The target is a bacterial oligoribonuclease, an enzyme that breaks down very short RNAs.

Target sequence: MSTQKSNQNLIWIDLEMTGLDPNKERIIEIATIITDSNLTIVAEGPNLVINQPKELIENMDEWNTKQHGNSGLTKSVLQSSISEQAAEIETLEFISKYVGNKASPMCGNTVSHDRRFLAKYMPALESYFHYRHVDVSSVKELISRWMNDAQTYEKQGSHRAKDDIKESINELRLYKQMLFD

The starting design, a minibinder of 69 residues: DSGGDEEEDAAQAAEGRRLAPRYIRLLKEIGAGDPEHVKKVIAALKQMNVVFNRVLAKAFERYLAKLEQ

The predicted pose of the binder on its target:
């Protein structure tokens, strides 16, 4: 078997949302990528744009309206036929091919925020992760404090879920080199 | 136009009925079909009052009832 499934694999996830408060806002994009423990990509999961009511999209705050308009995500959301639960099912079907239940921490950037939305709207997917996180933003905070004039990672710009995951993985690879070289 | 809404509602109901057994089967296969988890799924579905979510929630409520017998 060519290393497809392993409990040492890491599930990387990113969400785009209509806003910050999971009690009021909804998920509009989800993507997943599987890496091995050395941060080599094993498989790229589906990048799913989730349909939401037009009223919800129209009521986003100014920052989210601008960001998702500029990235093309707003148009894609309104055109999508994929529900939250269909996206959850497809994501679970993908990740379960590569990682056992509760074997991987939730990996990403500022991932506790994503986890709050998953806990409310995609609880089956949320519970598939181990309760721990691999949060690249935590490592970034330490690097910024421990490394005086350390070069910072180039800013992320796409605001699309799969591209943002790839940036997070690349960011952690850089930090791994900095910490072990 | 209510006629367009009725067609959309029927499509959502059909999709919900189609996905419900797939979703329940998946939860069981990955070890997440226990009553506590199923209750979280039902709560999530009820966060939006659309036909699709109502159909799925009813399917999960019937499944939950079987688990608790």
């Amino acid at each position: 078997m060519s290393t497809q499934k392993s409990n040492q694999n890491l599930i990387w996830i990113d969400l785009e949302m209509t806003g910050l408060d999971p009690n009021k806002e909804r998920i509009i994009e989800i993507a997943t990528i599987i890496t091995d423990s050395n941060l080599t990509i094993v498989a790229e999961g589906p990048n799913l744009v989730i349909n939401q009511p037009k009223e919800l999209i129209e009521n986003m705050d100014e920052w989210n309206t601008k960001q998702h308009g500029n990235s093309g995500l707003t148009k894609s959301v309104l055109q999508s036929s994929i529900s939250e639960q269909a996206a959850e099912i497809e994501t679970l079907e993908f990740i379960s091919k590569y990682v056992g239940n509760k074997a991987s921490p939730m990996c990403g950037n500022t991932v506790s925020h994503d986890r709050r939305f998953l806990a409310k709207y995609m609880p089956a997917l949320e519970s598939y992760f181990h309760y721990r996180h691999v949060d690249v933003s935590s490592v970034k905070e330490l690097i910024s404090r421990w490394m005086n004039d350390a070069q910072t990672y180039e800013k992320q710009g796409s605001h699309r879920a799969k591209d943002d995951i790839k940036e997070s993985i690349n960011e952690l690879r850089l930090y791994k080199q900095m910490l072990f070289d | 136009d209510s006629g367009g809404d009725e067609e959309e509602d029927a499509a959502q109901a059909a999709e919900g009925r189609r996905l419900a057994p797939r979703y329940i089967r998946l939860l069981k296969e990955i070890g997440a079909g226990d009553p506590e988890h199923v209750k979280k799924v039902i709560a999530a579905l009820k966060q939006m009052n659309v036909v699709f979510n109502r159909v799925l929630a009813k399917a999960f409520e019937r499944y939950l009832a079987k688990l608790e017998q």

The site is mostly helical, spanning target residues S83 to S96 and K120 to Y128, with additional loop residues including R26, P53 and N101. All structures and binding outcomes here are predictions from modeled interfaces, not measurements. Each round mutates the template, meaning the best binder so far. Initially that is the starting design, which cannot be placed reliably on the target.

What happens with R to Q at position 22 and Q to M at position 47? Predicted binding is weaker. These mutations lie in binder helices 1 and 2, but with neither design reliably placed, contacts cannot explain the result.

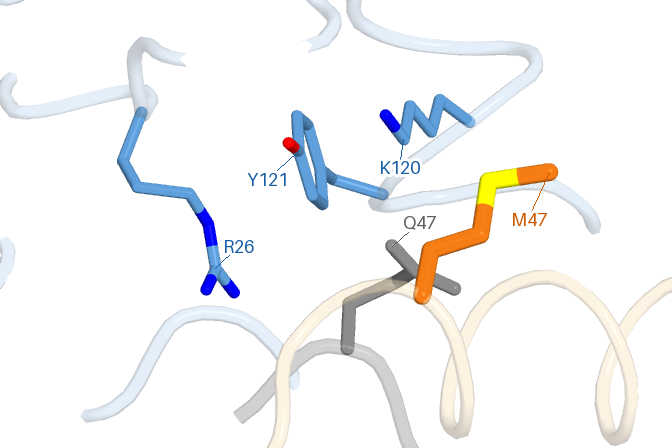
Q to M at position 47, with the old side chain gray, the new one orange and target R26, K120 and Y121 blue. Only one of the repeated predictions is pictured each time, with dashes for its possible hydrogen bonds; a bond that most other predictions lack is treated as absent in the text.

How does I to M at position 30 fare alongside G to L at position 31? The pair scores below the template. Altering the end of helix 1 and the adjoining loop leaves the binder's placement unresolved.

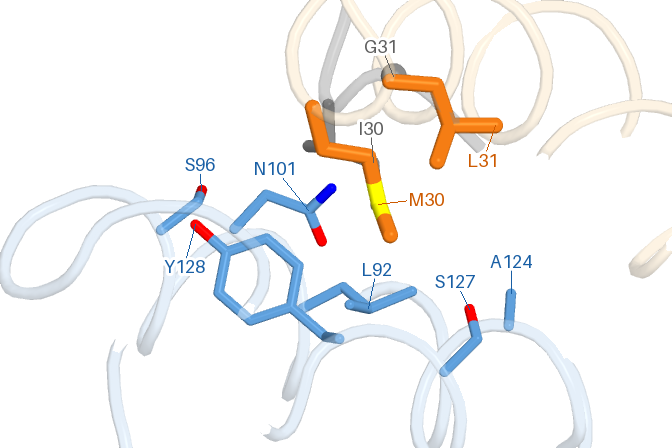
I to M at position 30 and G to L at position 31, with target L92, N101 and Y128.

What does Y to T at position 23 do? Its predicted effect is negative. Helix 1 gives up an aromatic ring, though neither model is dependable enough to identify a lost contact.

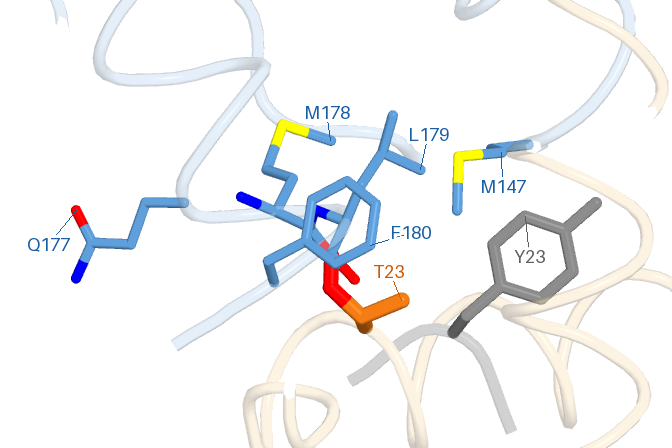
Y to T at position 23, with the old binder overlaid on the new pose near target M147, M178 and F180.

What about I to R at position 30 with F to H at position 52? Together they are predicted to weaken binding. Hydrophobic side chains in helices 1 and 3 become polar, placement stays uncertain, and the starting design remains the template.

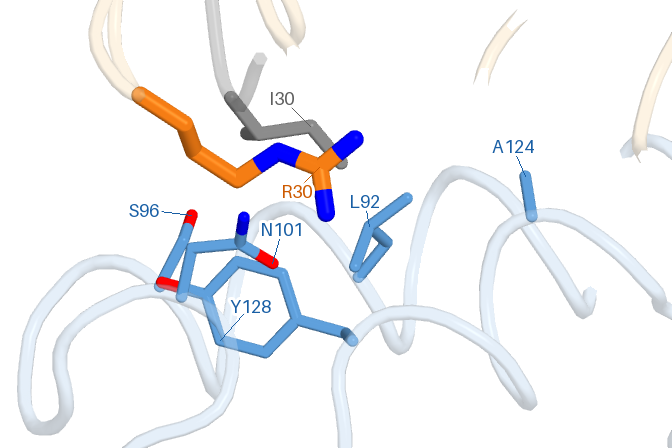
I to R at position 30, beside target L92, N101 and Y128.

What follows from L to M at position 56 and A to R at position 59? Predicted binding is far stronger, and this variant becomes the template. The binder now has a credible pose. In helix 3, its flexible M56 rests against target Q85, while R59 makes no lasting target contact. Methionine may fit better, or arginine may complement the acidic site from a distance, but neither mutation is tested alone.

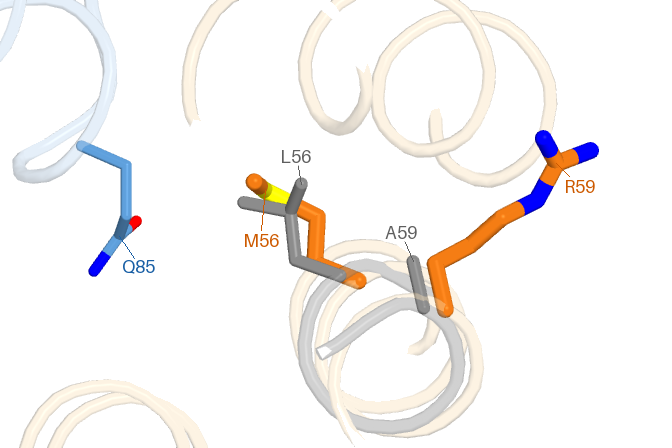
L to M at position 56 and A to R at position 59, with target Q85.

How does L to E at position 45 compare? It scores far below the template. L45, in binder helix 2, lies against target Q85, and the variant loses its defined placement. Burying a charge where leucine fits is probably costly.

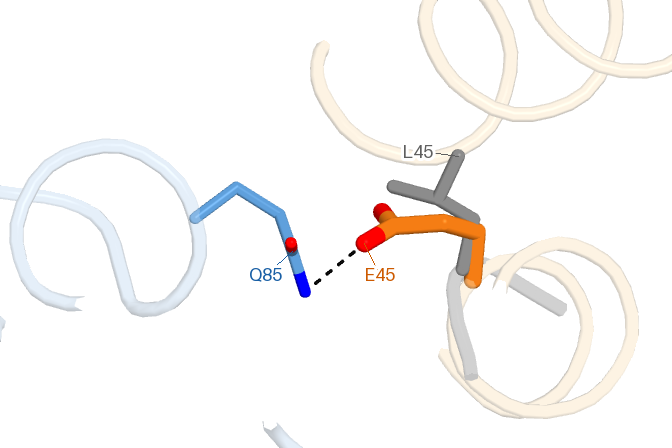
L to E at position 45, beside target Q85.

What is the effect of K to L at position 40? Predicted binding is weaker. Both side chains touch target P123 from helix 2, and binder Q47 even gains a hydrogen bond to target K120. The contacts do not explain the decline, although losing a positive charge might.

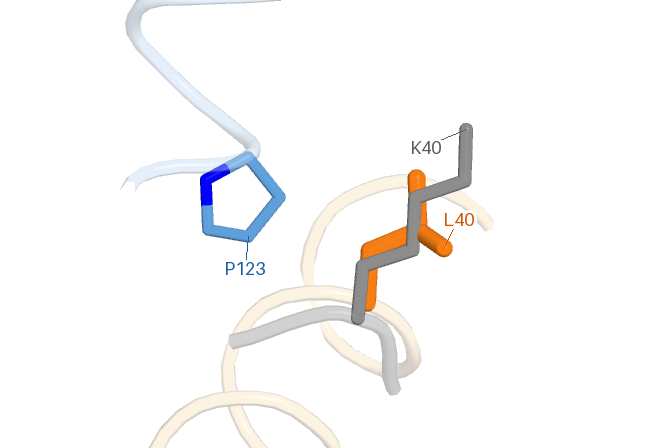
K to L at position 40, next to target P123.

How do L to P at position 19 and Q to I at position 47 perform? The predicted effect is strongly negative. In the template, L19 meets target Q85, A86 and I89, while Q47 touches target K120 and Y121 and forms a backbone hydrogen bond with target R26. The variant has no trustworthy placement. Proline may distort helix 1, but its share of the loss is unknown.

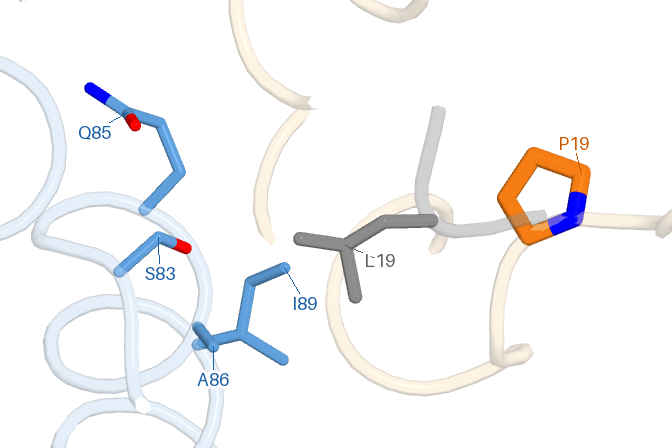
L to P at position 19, overlaid on the earlier design's pose near target Q85, A86 and I89.

What comes of R to H at position 22 plus Y to H at position 23? They are predicted to weaken binding greatly, and the pose becomes uncertain. Both original residues contact target I89. Binder R22 also forms a salt bridge with target E93, and Y23 a hydrogen bond with target E88. Shorter, mostly neutral histidines probably cannot reproduce this arrangement.

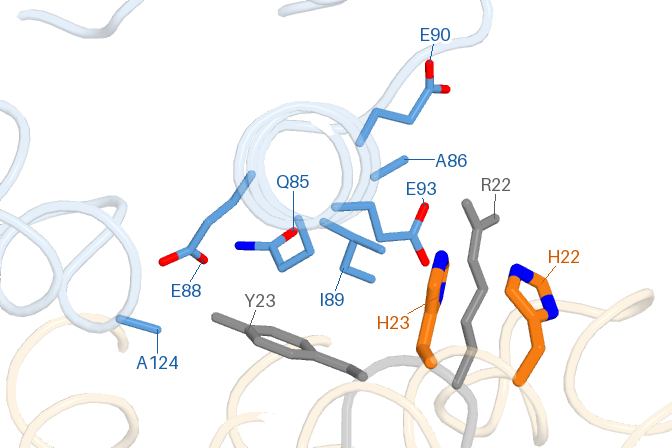
R to H at position 22 and Y to H at position 23, overlaid on the earlier pose with target E88, I89 and E93.

And R to M at position 22 with F to Y at position 52? This round scores far below the template, with no dependable pose. Methionine cannot keep the salt bridge to target E93, and tyrosine adds a hydroxyl to a ring that sits against target S83 and Q85. Either mutation could be responsible.

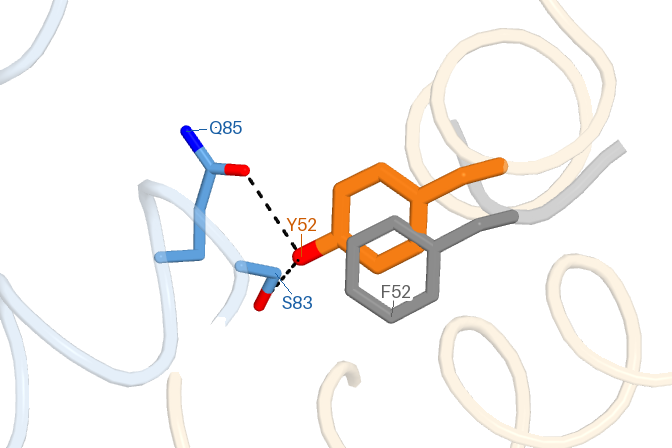
F to Y at position 52, near target S83 and Q85.

Where does A to K at position 44 lead? Predicted binding is much weaker. The small A44 of binder helix 2 nestles against target Y121 and P123. With lysine the binder cannot be placed confidently, suggesting that a long, charged side chain does not fit.

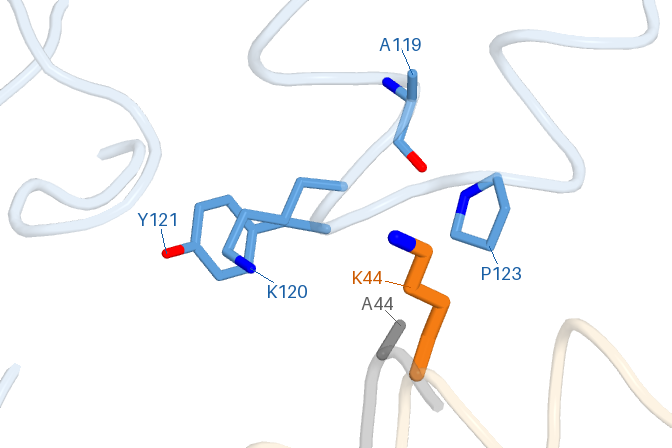
A to K at position 44, with target K120, Y121 and P123.

What does I to V at position 30 bring? The predicted effect is large and negative. Valine keeps the contact with target Y128 and the backbone hydrogen bond with target N101, but no longer reaches target L92. Binder Q47 gains a hydrogen bond to target K120, which apparently cannot compensate for the lost hydrophobic contact.

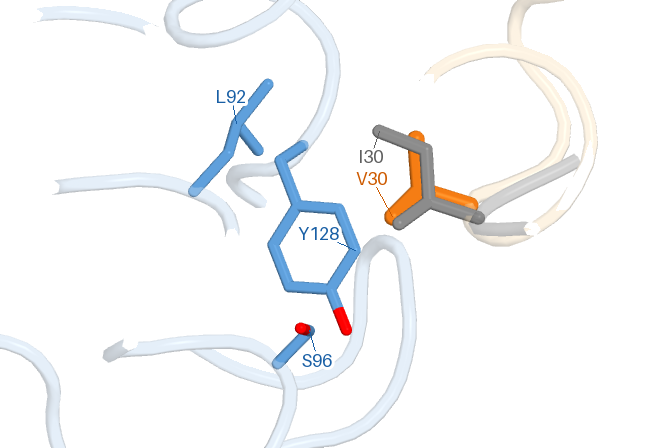
I to V at position 30, among target L92, S96 and Y128.

How does K to E at position 40 fare? It is predicted to weaken binding sharply. Lysine's contact with target P123 gives way to an unresolved pose. Since leucine costs less here, the trend suggests a preference for positive charge, plausibly because the site is rich in glutamates.

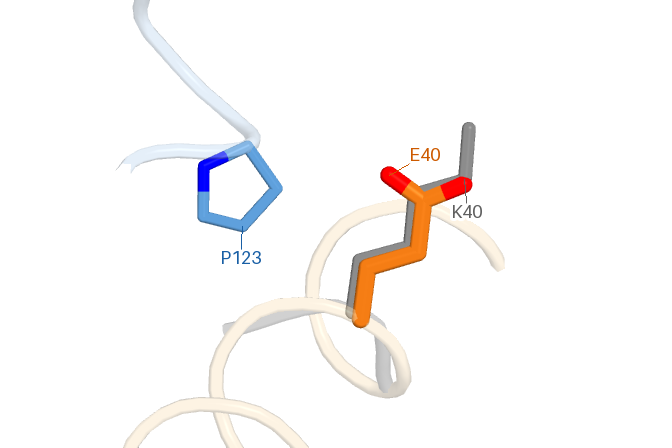
K to E at position 40, overlaid on the earlier pose beside target P123.

What about L to R at position 27? It scores far below the template. L27, in binder helix 1, only grazes target A124, so direct contact hardly explains why the variant's placement becomes unreliable. Leucine may instead support the binder's own fold.

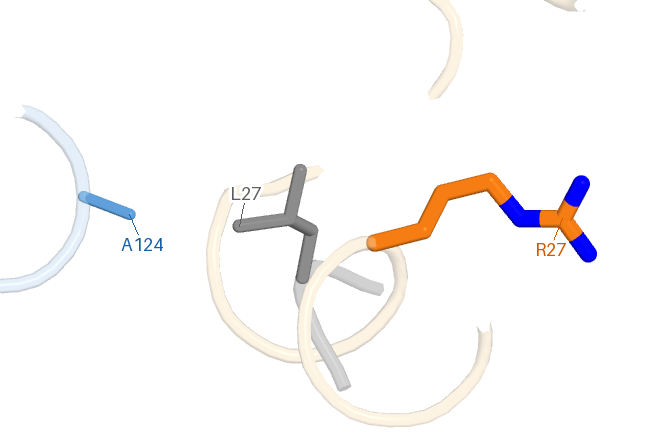
L to R at position 27, overlaid on the earlier pose near target A124.

What happens with A to I at position 44? Predicted binding is far weaker. Alanine's fit against target Y121 and P123 is again replaced by an uncertain pose. Because both isoleucine and lysine fare badly, size is the likely constraint.

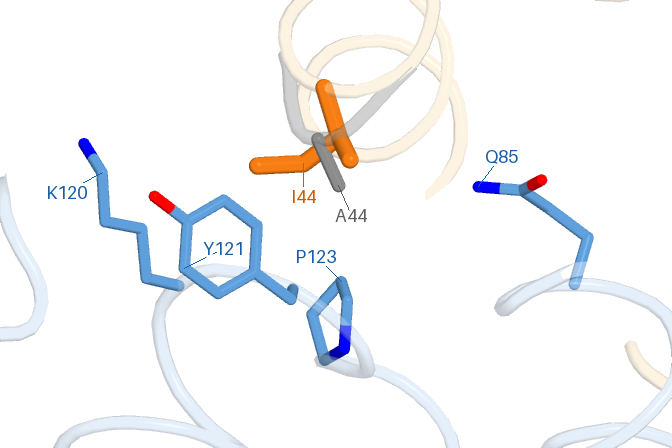
A to I at position 44, with target Q85, Y121 and P123.

How does A to L at position 32 compare? It is predicted to strengthen binding and joins the template. Alanine in this binder loop has no persistent target contact, whereas leucine reaches target A124 and S127. The added packing seems to outweigh a lost hydrogen bond between binder H37 and target S127.

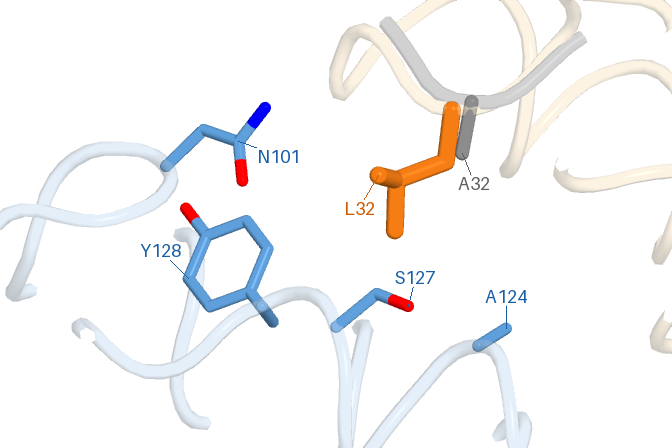
A to L at position 32, near target A124, S127 and Y128.

What does F to R at position 52 do? It scores above the template and is carried forward. Arginine still lies against target S83 and forms a hydrogen bond with target Q85, which phenylalanine only touches. Binder L19 and Y23 lose their contacts with that glutamine, but a hydrogen bond donor may suit this polar patch better.

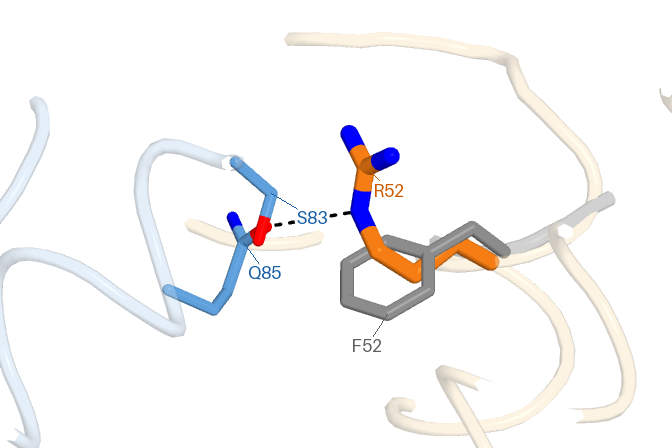
F to R at position 52, beside target S83 and Q85.

What follows from G to A at position 16 and V to I at position 38? Predicted binding is essentially unchanged, so the template stays. These positions, in helices 1 and 2, make no consistent target contact before or after. Binder Y23 regains contact with target Q85, without evident benefit.

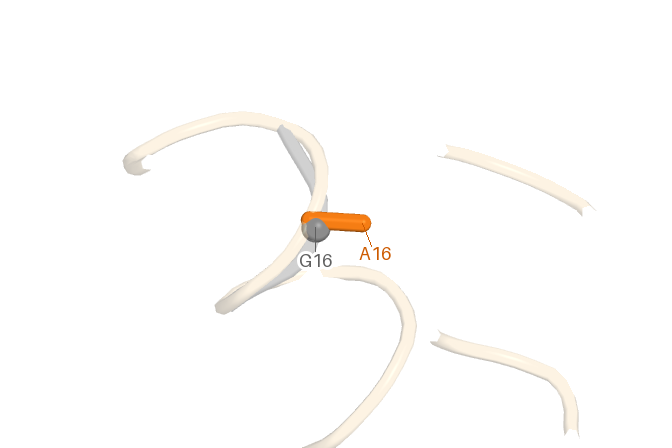
G to A at position 16, with no target residue close enough to draw.

The best design overall carries L to M at position 56, A to R at position 59, A to L at position 32 and F to R at position 52. Its interface is modeled confidently, and its predicted binding is far stronger than the starting design's.

Its sequence: DSGGDEEEDAAQAAEGRRLAPRYIRLLKEIGLGDPEHVKKVIAALKQMNVVRNRVMAKRFERYLAKLEQ

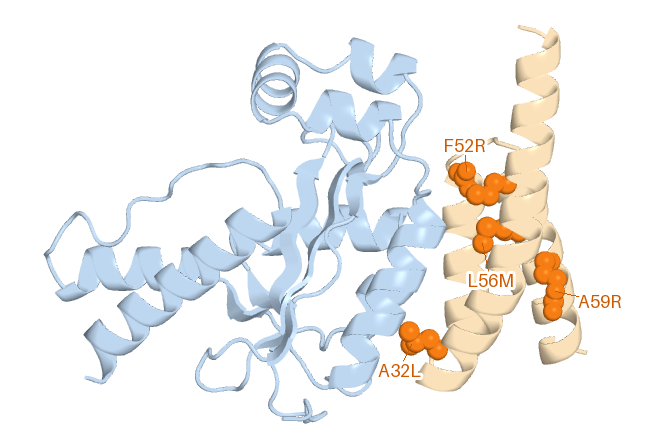
The whole final complex, with the target pale blue, the binder pale orange and side chains that differ from the start as orange spheres.

The predictions favor a binder whose first helix covers target I89 and L92 with hydrophobic side chains at positions 19, 26 and 30, the last needing isoleucine's reach. Alongside them, binder R22 and Y23 supply polar partners for target E93 and E88, and leucine at loop position 32 extends the interface. In helix 2, the preferred pattern is a positive residue at 40, a small one at 44 and leucine at 45, with binder Q47 and the adjoining M48 meeting target R26. In helix 3, the models favor arginine at 52 and methionine at 56 around target Q85, although M56 is tested only together with R59.

The same predictions argue against bulk at binder position 44, negative charge at 40 or 45, arginine at 27 and a shorter side chain at 30. Less directly, paired mutations caution against proline at 19 and against replacing R22 or Y23.